Side-chain swaps in a minibinder against a HutD-family protein

The target, a HutD-family protein from Paracoccaceae: MELPLHLPASAYRTMPWKNGTGATDEVWLWPPRGDRDAFSIRISRAPILTDGGFSAFAGADRVITLIEGAGLVLDFGSRSEHLAPLAPFRFDTGLAPVGRPVGGPVRVFNVMADRDAWTIARAAVLEKGMDEAAGLTVLFALEPQQAETGGRLHYLARQDTLICGPGPLRRGGRALVVALAPAG

The starting minibinder, 72 residues long: LSRKVKVKDAAEVEGLSGEDLLLIDLEEHVDQAEAEAVAERVLKERGIKYDSYTVNVEPSGRSSIVDVELNR

A model of the two together, with the target as the first chain:
Amino acid sequence: MELPLHLPASAYRTMPWKNGTGATDEVWLWPPRGDRDAFSIRISRAPILTDGGFSAFAGADRVITLIEGAGLVLDFGSRSEHLAPLAPFRFDTGLAPVGRPVGGPVRVFNVMADRDAWTIARAAVLEKGMDEAAGLTVLFALEPQQAETGGRLHYLARQDTLICGPGPLRRGGRALVVALAPAG
Amino acid sequence: LSRKVKVKDAAEVEGLSGEDLLLIDLEEHVDQAEAEAVAERVLKERGIKYDSYTVNVEPSGRSSIVDVELNR
């Protein structure tokens, strides 16, 4: 894994769903070219246009964040969670809720990580500032900005992703930050 | 330069050291001369005022991002 890695939104790979009713942008898959259903880390961006079931991925945890749109309900059967814009929500991906957009279509950013390899240590929308990353950090730019990590400047367009290794991380603007620590 | 490079997005931002920047996200790779032409076009179209500016271009996946540092 060579880090930092800048993943421009313009280069995300669109992956049609098996049932043909939609598509997901693949942001990052680790290991690369591996099994998309048995990943270590899988990061995606996807529209949710209508009510629909989520796929289940046993043994992984997910952070889902509403990056466009007014709201999303996740119906787990026994309970429902109401997601607000830019409020990261974590759940076991072995659960397959029904997603129900509220007030129109939405777009979500998903970080999924194999629980045996990773712990989701933090998930938050942060203003510009500086952190010291202990492990792997997923930075998703909510606005165009410069970022600095690995001793280099990175120029991020809106909705670009930067995968960061340990060390200093400066953000020039608002970003979604998901910190992944090695499990164990 | 007879072709117009497509601009996907452009935004004024504050750099990490307080710089005034215009970041221009393009749909293709460009060289320095093309980046300067794009910068001039975007500055004019948006009515952005400046005393001077410096244009840098960086690769960004299958395209380029143009960084315009504004002195104003």

The site centred on the target strands carrying Q145 to E148, Y155 and R170, bordered by loop residues K128, P144 and A157 and by S10 in a helix. The binder faced this surface with four strands and the loop bearing its residue 16. All structures here, and every gain or loss in binding, were computed rather than measured. Each mutant was built on the current lead, initially the starting design, and compared with it.

1. The first mutant combined L16H and L23F. Binder L16 lay against target Q146, A147, E148 and R170, with backbone hydrogen bonds to Q146 and R170, while L23, on strand 2, rested on target P144, Q145 and Y155. Predicted affinity fell. The complex could not be modelled reliably, and the loss could not be assigned to either swap.

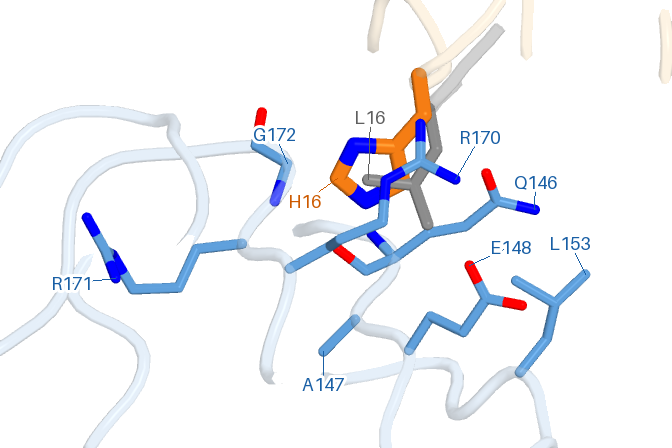
L16H laid onto the earlier design's pose, with the old side chain gray, the new one orange, and target residues including Q146, E148 and R170 blue. Dashes in these pictures mark polar contacts in a single prediction; the description keeps to bonds found in a majority of the models.

2. L16Q changed only the loop leucine that sat against target Q146 to E148 and R170. The mutant was predicted to bind more weakly. No trustworthy pose emerged, but a polar amide may have been a poor substitute for leucine against the hydrocarbon portions of those side chains.

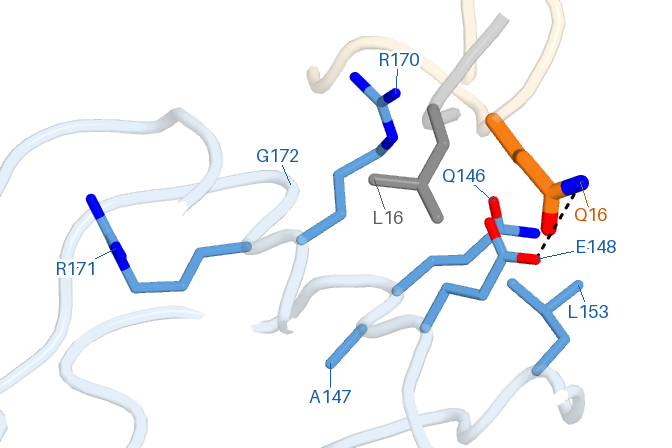
L16Q beside target Q146, A147, E148 and R170.

3. S60F put an aromatic ring on binder strand 3, where serine had only grazed target H6, P8 and S10. The swap lowered predicted affinity. The binder's placement became uncertain, so a lack of room for the ring was only a possible explanation.

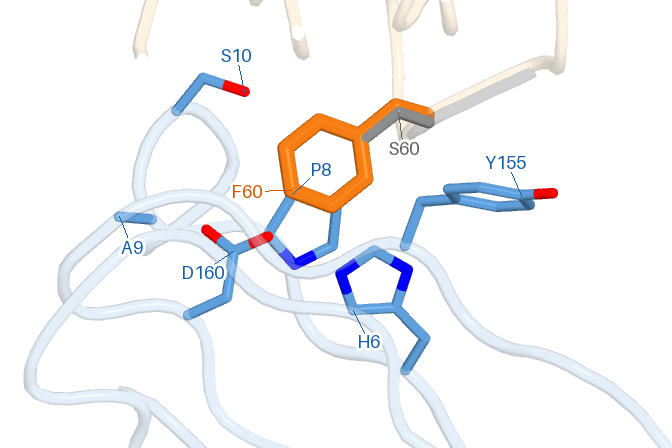
S60F superimposed on the earlier design's pose, near target H6, P8 and S10.

4. V13W and E14L came together on binder strand 1, where V13 touched target P144 and E14 formed a salt bridge with target K128. Weaker binding was predicted, with no dependable pose. Either the bulk of tryptophan or the missing negative charge could have been responsible.

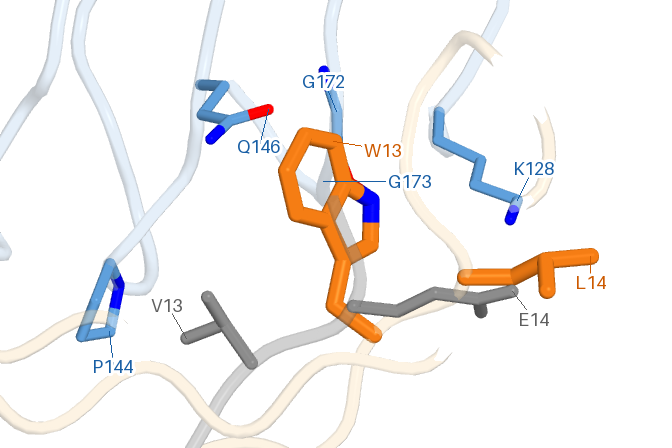
V13W and E14L with target K128, P144 and Q146.

5. V13A and E14R altered the same binder pair, the partners of target P144 and K128 respectively. Predicted affinity dropped, and the docking was unresolved. Alanine offered less surface to the proline and arginine may have repelled the lysine, but the two effects could not be separated.

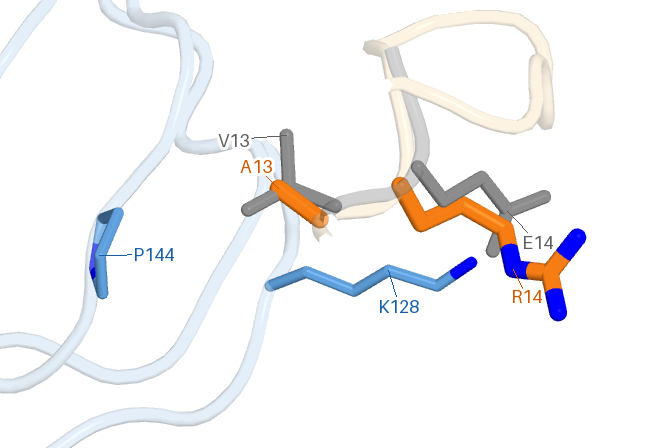
V13A and E14R with target K128 and P144.

6. E14W replaced the binder glutamate paired with target K128, leaving its neighbour alone. This mutant was predicted to bind more weakly. Although it gave no reliable structure, all three mutants lacking E14 had now lost ground, consistent with a useful salt bridge.

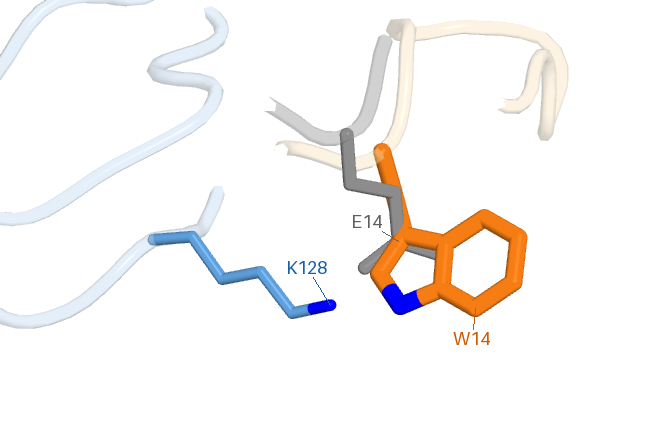
E14W next to target K128.

7. G15E added a side chain at the end of binder strand 1, where glycine had only brushed target Q146. Predicted affinity declined. There was no convincing pose to explain why, though glycine may have allowed a close approach or a backbone shape that glutamate disfavored.

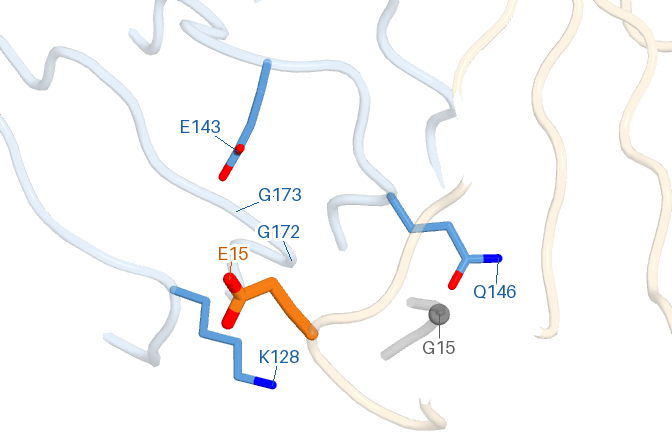
G15E overlaid on the earlier design's pose, with target K128, E143 and Q146.

8. D67V changed an aspartate on binder strand 4 that both leaned on target Y155 and hydrogen-bonded to it. The mutant was predicted to bind far more tightly and became the current lead. Valine gave up the hydrogen bond but stayed against the tyrosine. Partly burying a carboxylate had probably cost more than the bond repaid, whereas valine offered a nonpolar surface and a branched shape well suited to a strand.

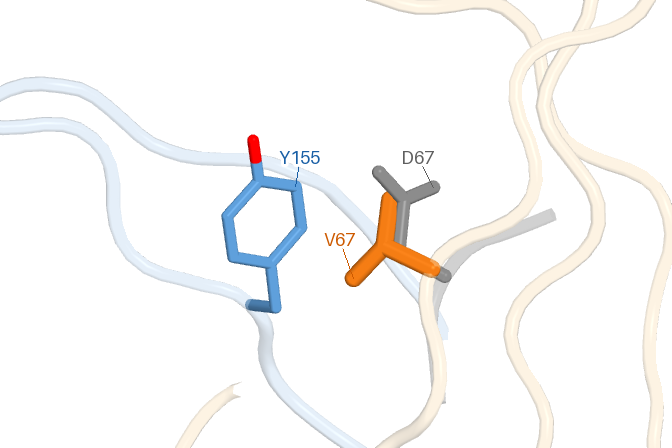
D67V against target Y155.

9. L16E, made with V67 now in place, put an acid where the binder's leucine met target Q146, A147, E148 and R170. Predicted affinity fell sharply, and the binder could not be placed with confidence. Lost nonpolar contact, perhaps with repulsion from target E148, seemed to outweigh any attraction to R170.

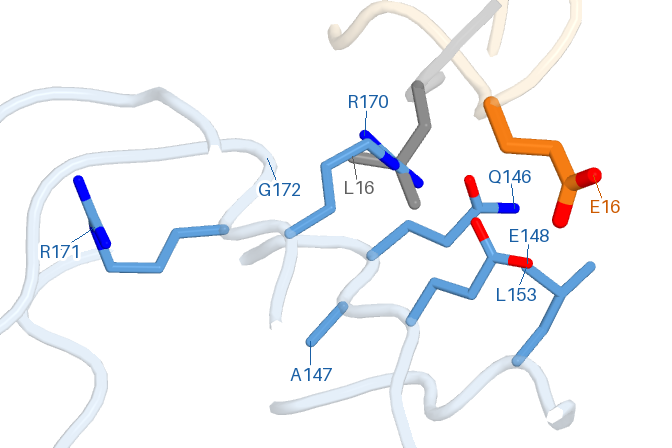
L16E among target Q146, E148 and R170.

10. L16N offered the same target patch, Q146 to E148 and R170, a neutral side chain of roughly leucine's shape. Much weaker binding was predicted. Asparagine kept the backbone bond to Q146, still touched E148 and R170, and added a hydrogen bond to E148, but lost the backbone bond to R170 and the packing against Q146 and A147. Elsewhere, binder V13 left target P144 and binder R62 gained hydrogen bonds to target S10. The new polar contacts apparently could not replace leucine's fit.

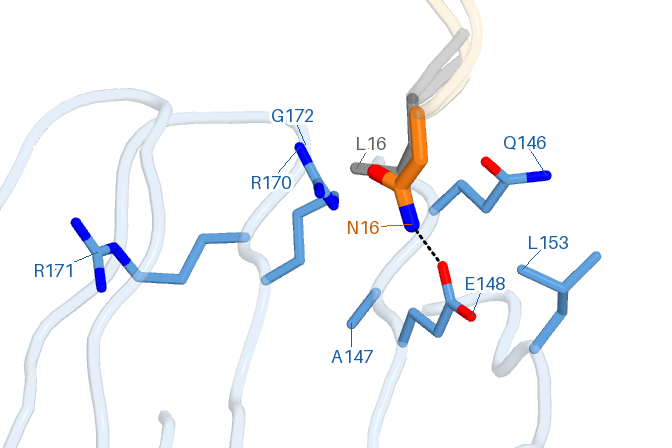
L16N with target Q146, A147, E148 and R170.

11. L16S substituted a small hydroxyl side chain for the leucine spanning target Q146 to E148 and R170. Predicted affinity dropped steeply. Serine retained the backbone bond to Q146 and both touched and hydrogen-bonded to E148, but let go of A147 and R170; binder R62 gained a backbone bond to target S10. Again, hydrogen bonding seemed a poor trade for broad packing.

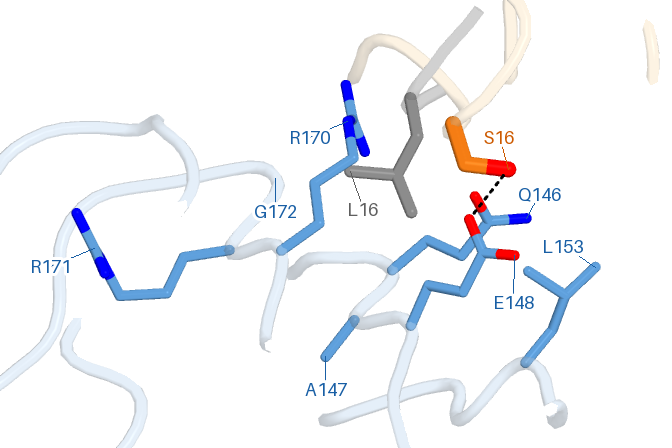
L16S near target Q146, E148 and R170.

12. V67F enlarged the binder residue resting on target Y155. The mutant was predicted to bind more weakly, so valine stayed. Phenylalanine still contacted the tyrosine, but binder E58 no longer did, suggesting that the ring disturbed its neighbours' fit.

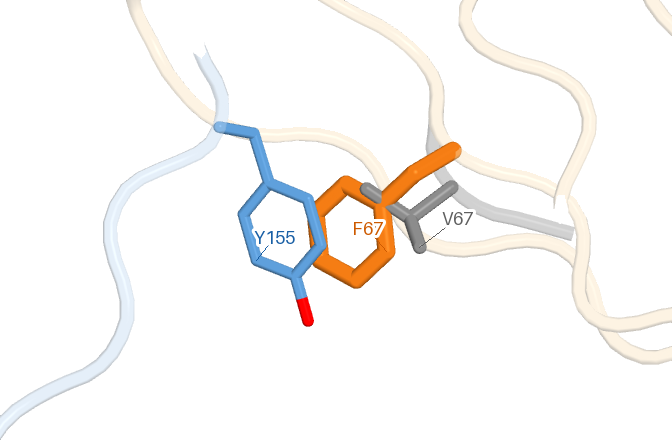
V67F beside target Y155.

13. I65Q changed another strand 4 residue of the binder that lay against target Y155. Predicted affinity fell a long way. Glutamine made only glancing contact with target Y155, L156 and A157, and binder D25 lost its contact with A157. As at position 67, a compact hydrophobic side chain appeared to suit this surface.

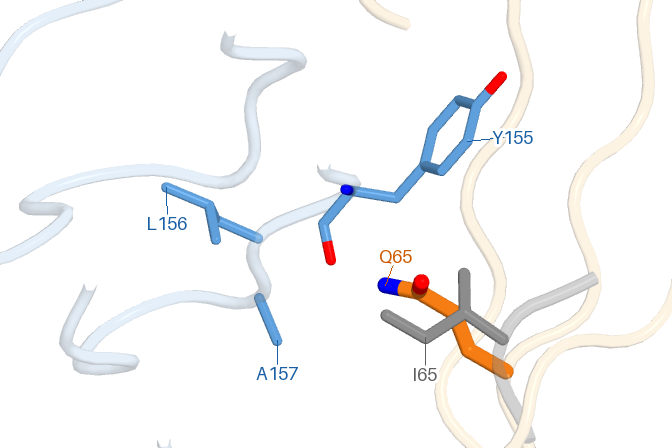
I65Q with target Y155, L156 and A157.

14. L21M was on binder strand 2, where the current lead's leucine scarcely reached target Q146 and Y155. Predicted affinity rose, and the swap was carried forward. Methionine settled against both residues, probably helped by its longer, flexible chain. A salt bridge also appeared between binder D9 and target R158.

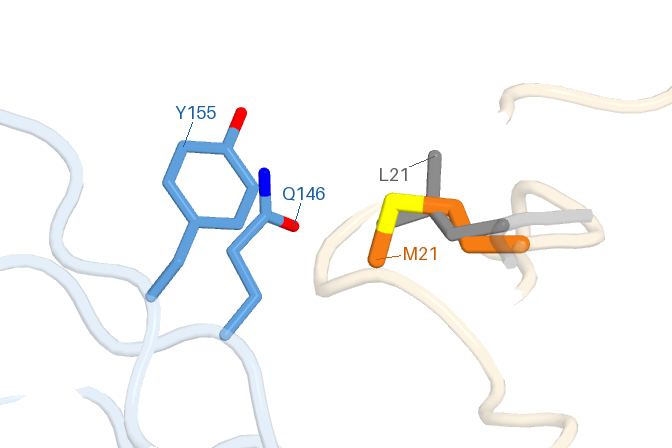
L21M with target Q146 and Y155.

15. D9E and L23M were made together. Binder D9 paired with target R158, and L23 at this stage touched target P144 and Q145. The mutant was predicted to bind more tightly and became the current lead. E9 kept the salt bridge and added packing against P144 and R158, while M23 kept leucine's contacts and reached target Y155. Binder R62 also gained a backbone bond to target S10. Extra reach plausibly helped, but neither swap was tested alone.

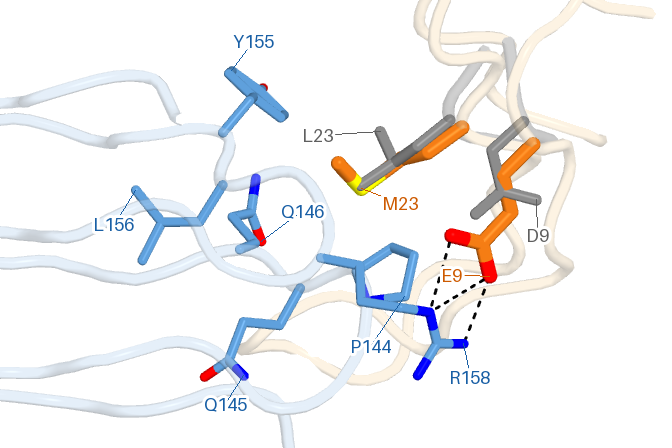
D9E and L23M with target P144, Q145, Y155 and R158.

16. E9Y and L16E changed both the binder glutamate engaging target P144 and R158 and the leucine lying on target Q146 to E148 and R170. Predicted affinity fell heavily, leaving no credible pose. L16E had already been very costly alone, so this said little about tyrosine at position 9.

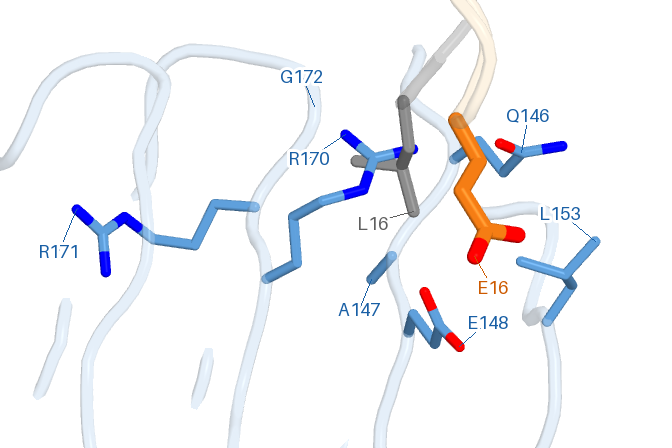
L16E beside target Q146, A147, E148 and R170.

17. L16A cut the binder side chain facing target Q146 to E148 and R170 back to a methyl group. The mutant was predicted to bind more weakly. Only the backbone bond to Q146 survived there, although binder R62 gained packing against target S10. The loss was milder than with glutamate, asparagine or serine, albeit on a different lead, hinting that lost packing and added polarity each carried a cost.

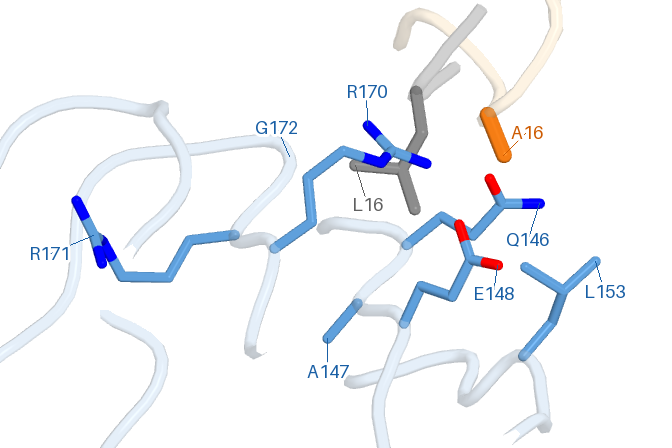
L16A facing target Q146, A147, E148 and R170.

The best design overall was mutant 15, carrying D9E, L21M, L23M and D67V. It was predicted to bind far more tightly than the start, with a confidently modelled interface.

Its sequence: LSRKVKVKEAAEVEGLSGEDMLMIDLEEHVDQAEAEAVAERVLKERGIKYDSYTVNVEPSGRSSIVVVELNR

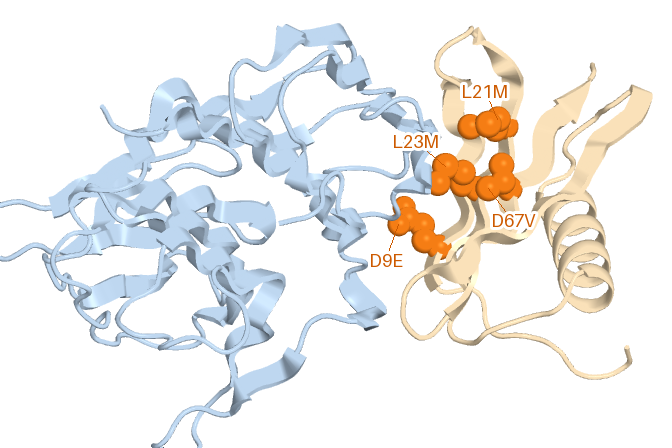
The whole final complex, with the target pale blue, the binder pale orange and the side chains that differ from the start as orange spheres.

The predictions favored nonpolar side chains of moderate size around target Y155. Binder V67 gave the largest gain and was preferred to both aspartate and phenylalanine. Isoleucine, which finished against target A157, was much preferred to glutamine at binder position 65. Methionine suited position 21, against target Q146, and was part of a favorable pair at 23, against target P144, Q145 and Y155.

In the binder's loop, the predictions favored L16, packed across target Q146 to E148 and R170 and held by backbone hydrogen bonds. Toward the edges they favored acids opposite the target's basic residues, E14 at K128 and E9 at R158, though the evidence for E9 came only from paired swaps. Binder A11 and V13 on target P144, D25 on A157, E58 on Y155, and backbone bonds from S60 and R62 to S10 completed the interface.

The binder changes to avoid, by these predictions, were a smaller or polar residue at 16, removal of the acid at 14, glutamate at 15, phenylalanine at 60 or 67, and polar side chains at 65 or 67.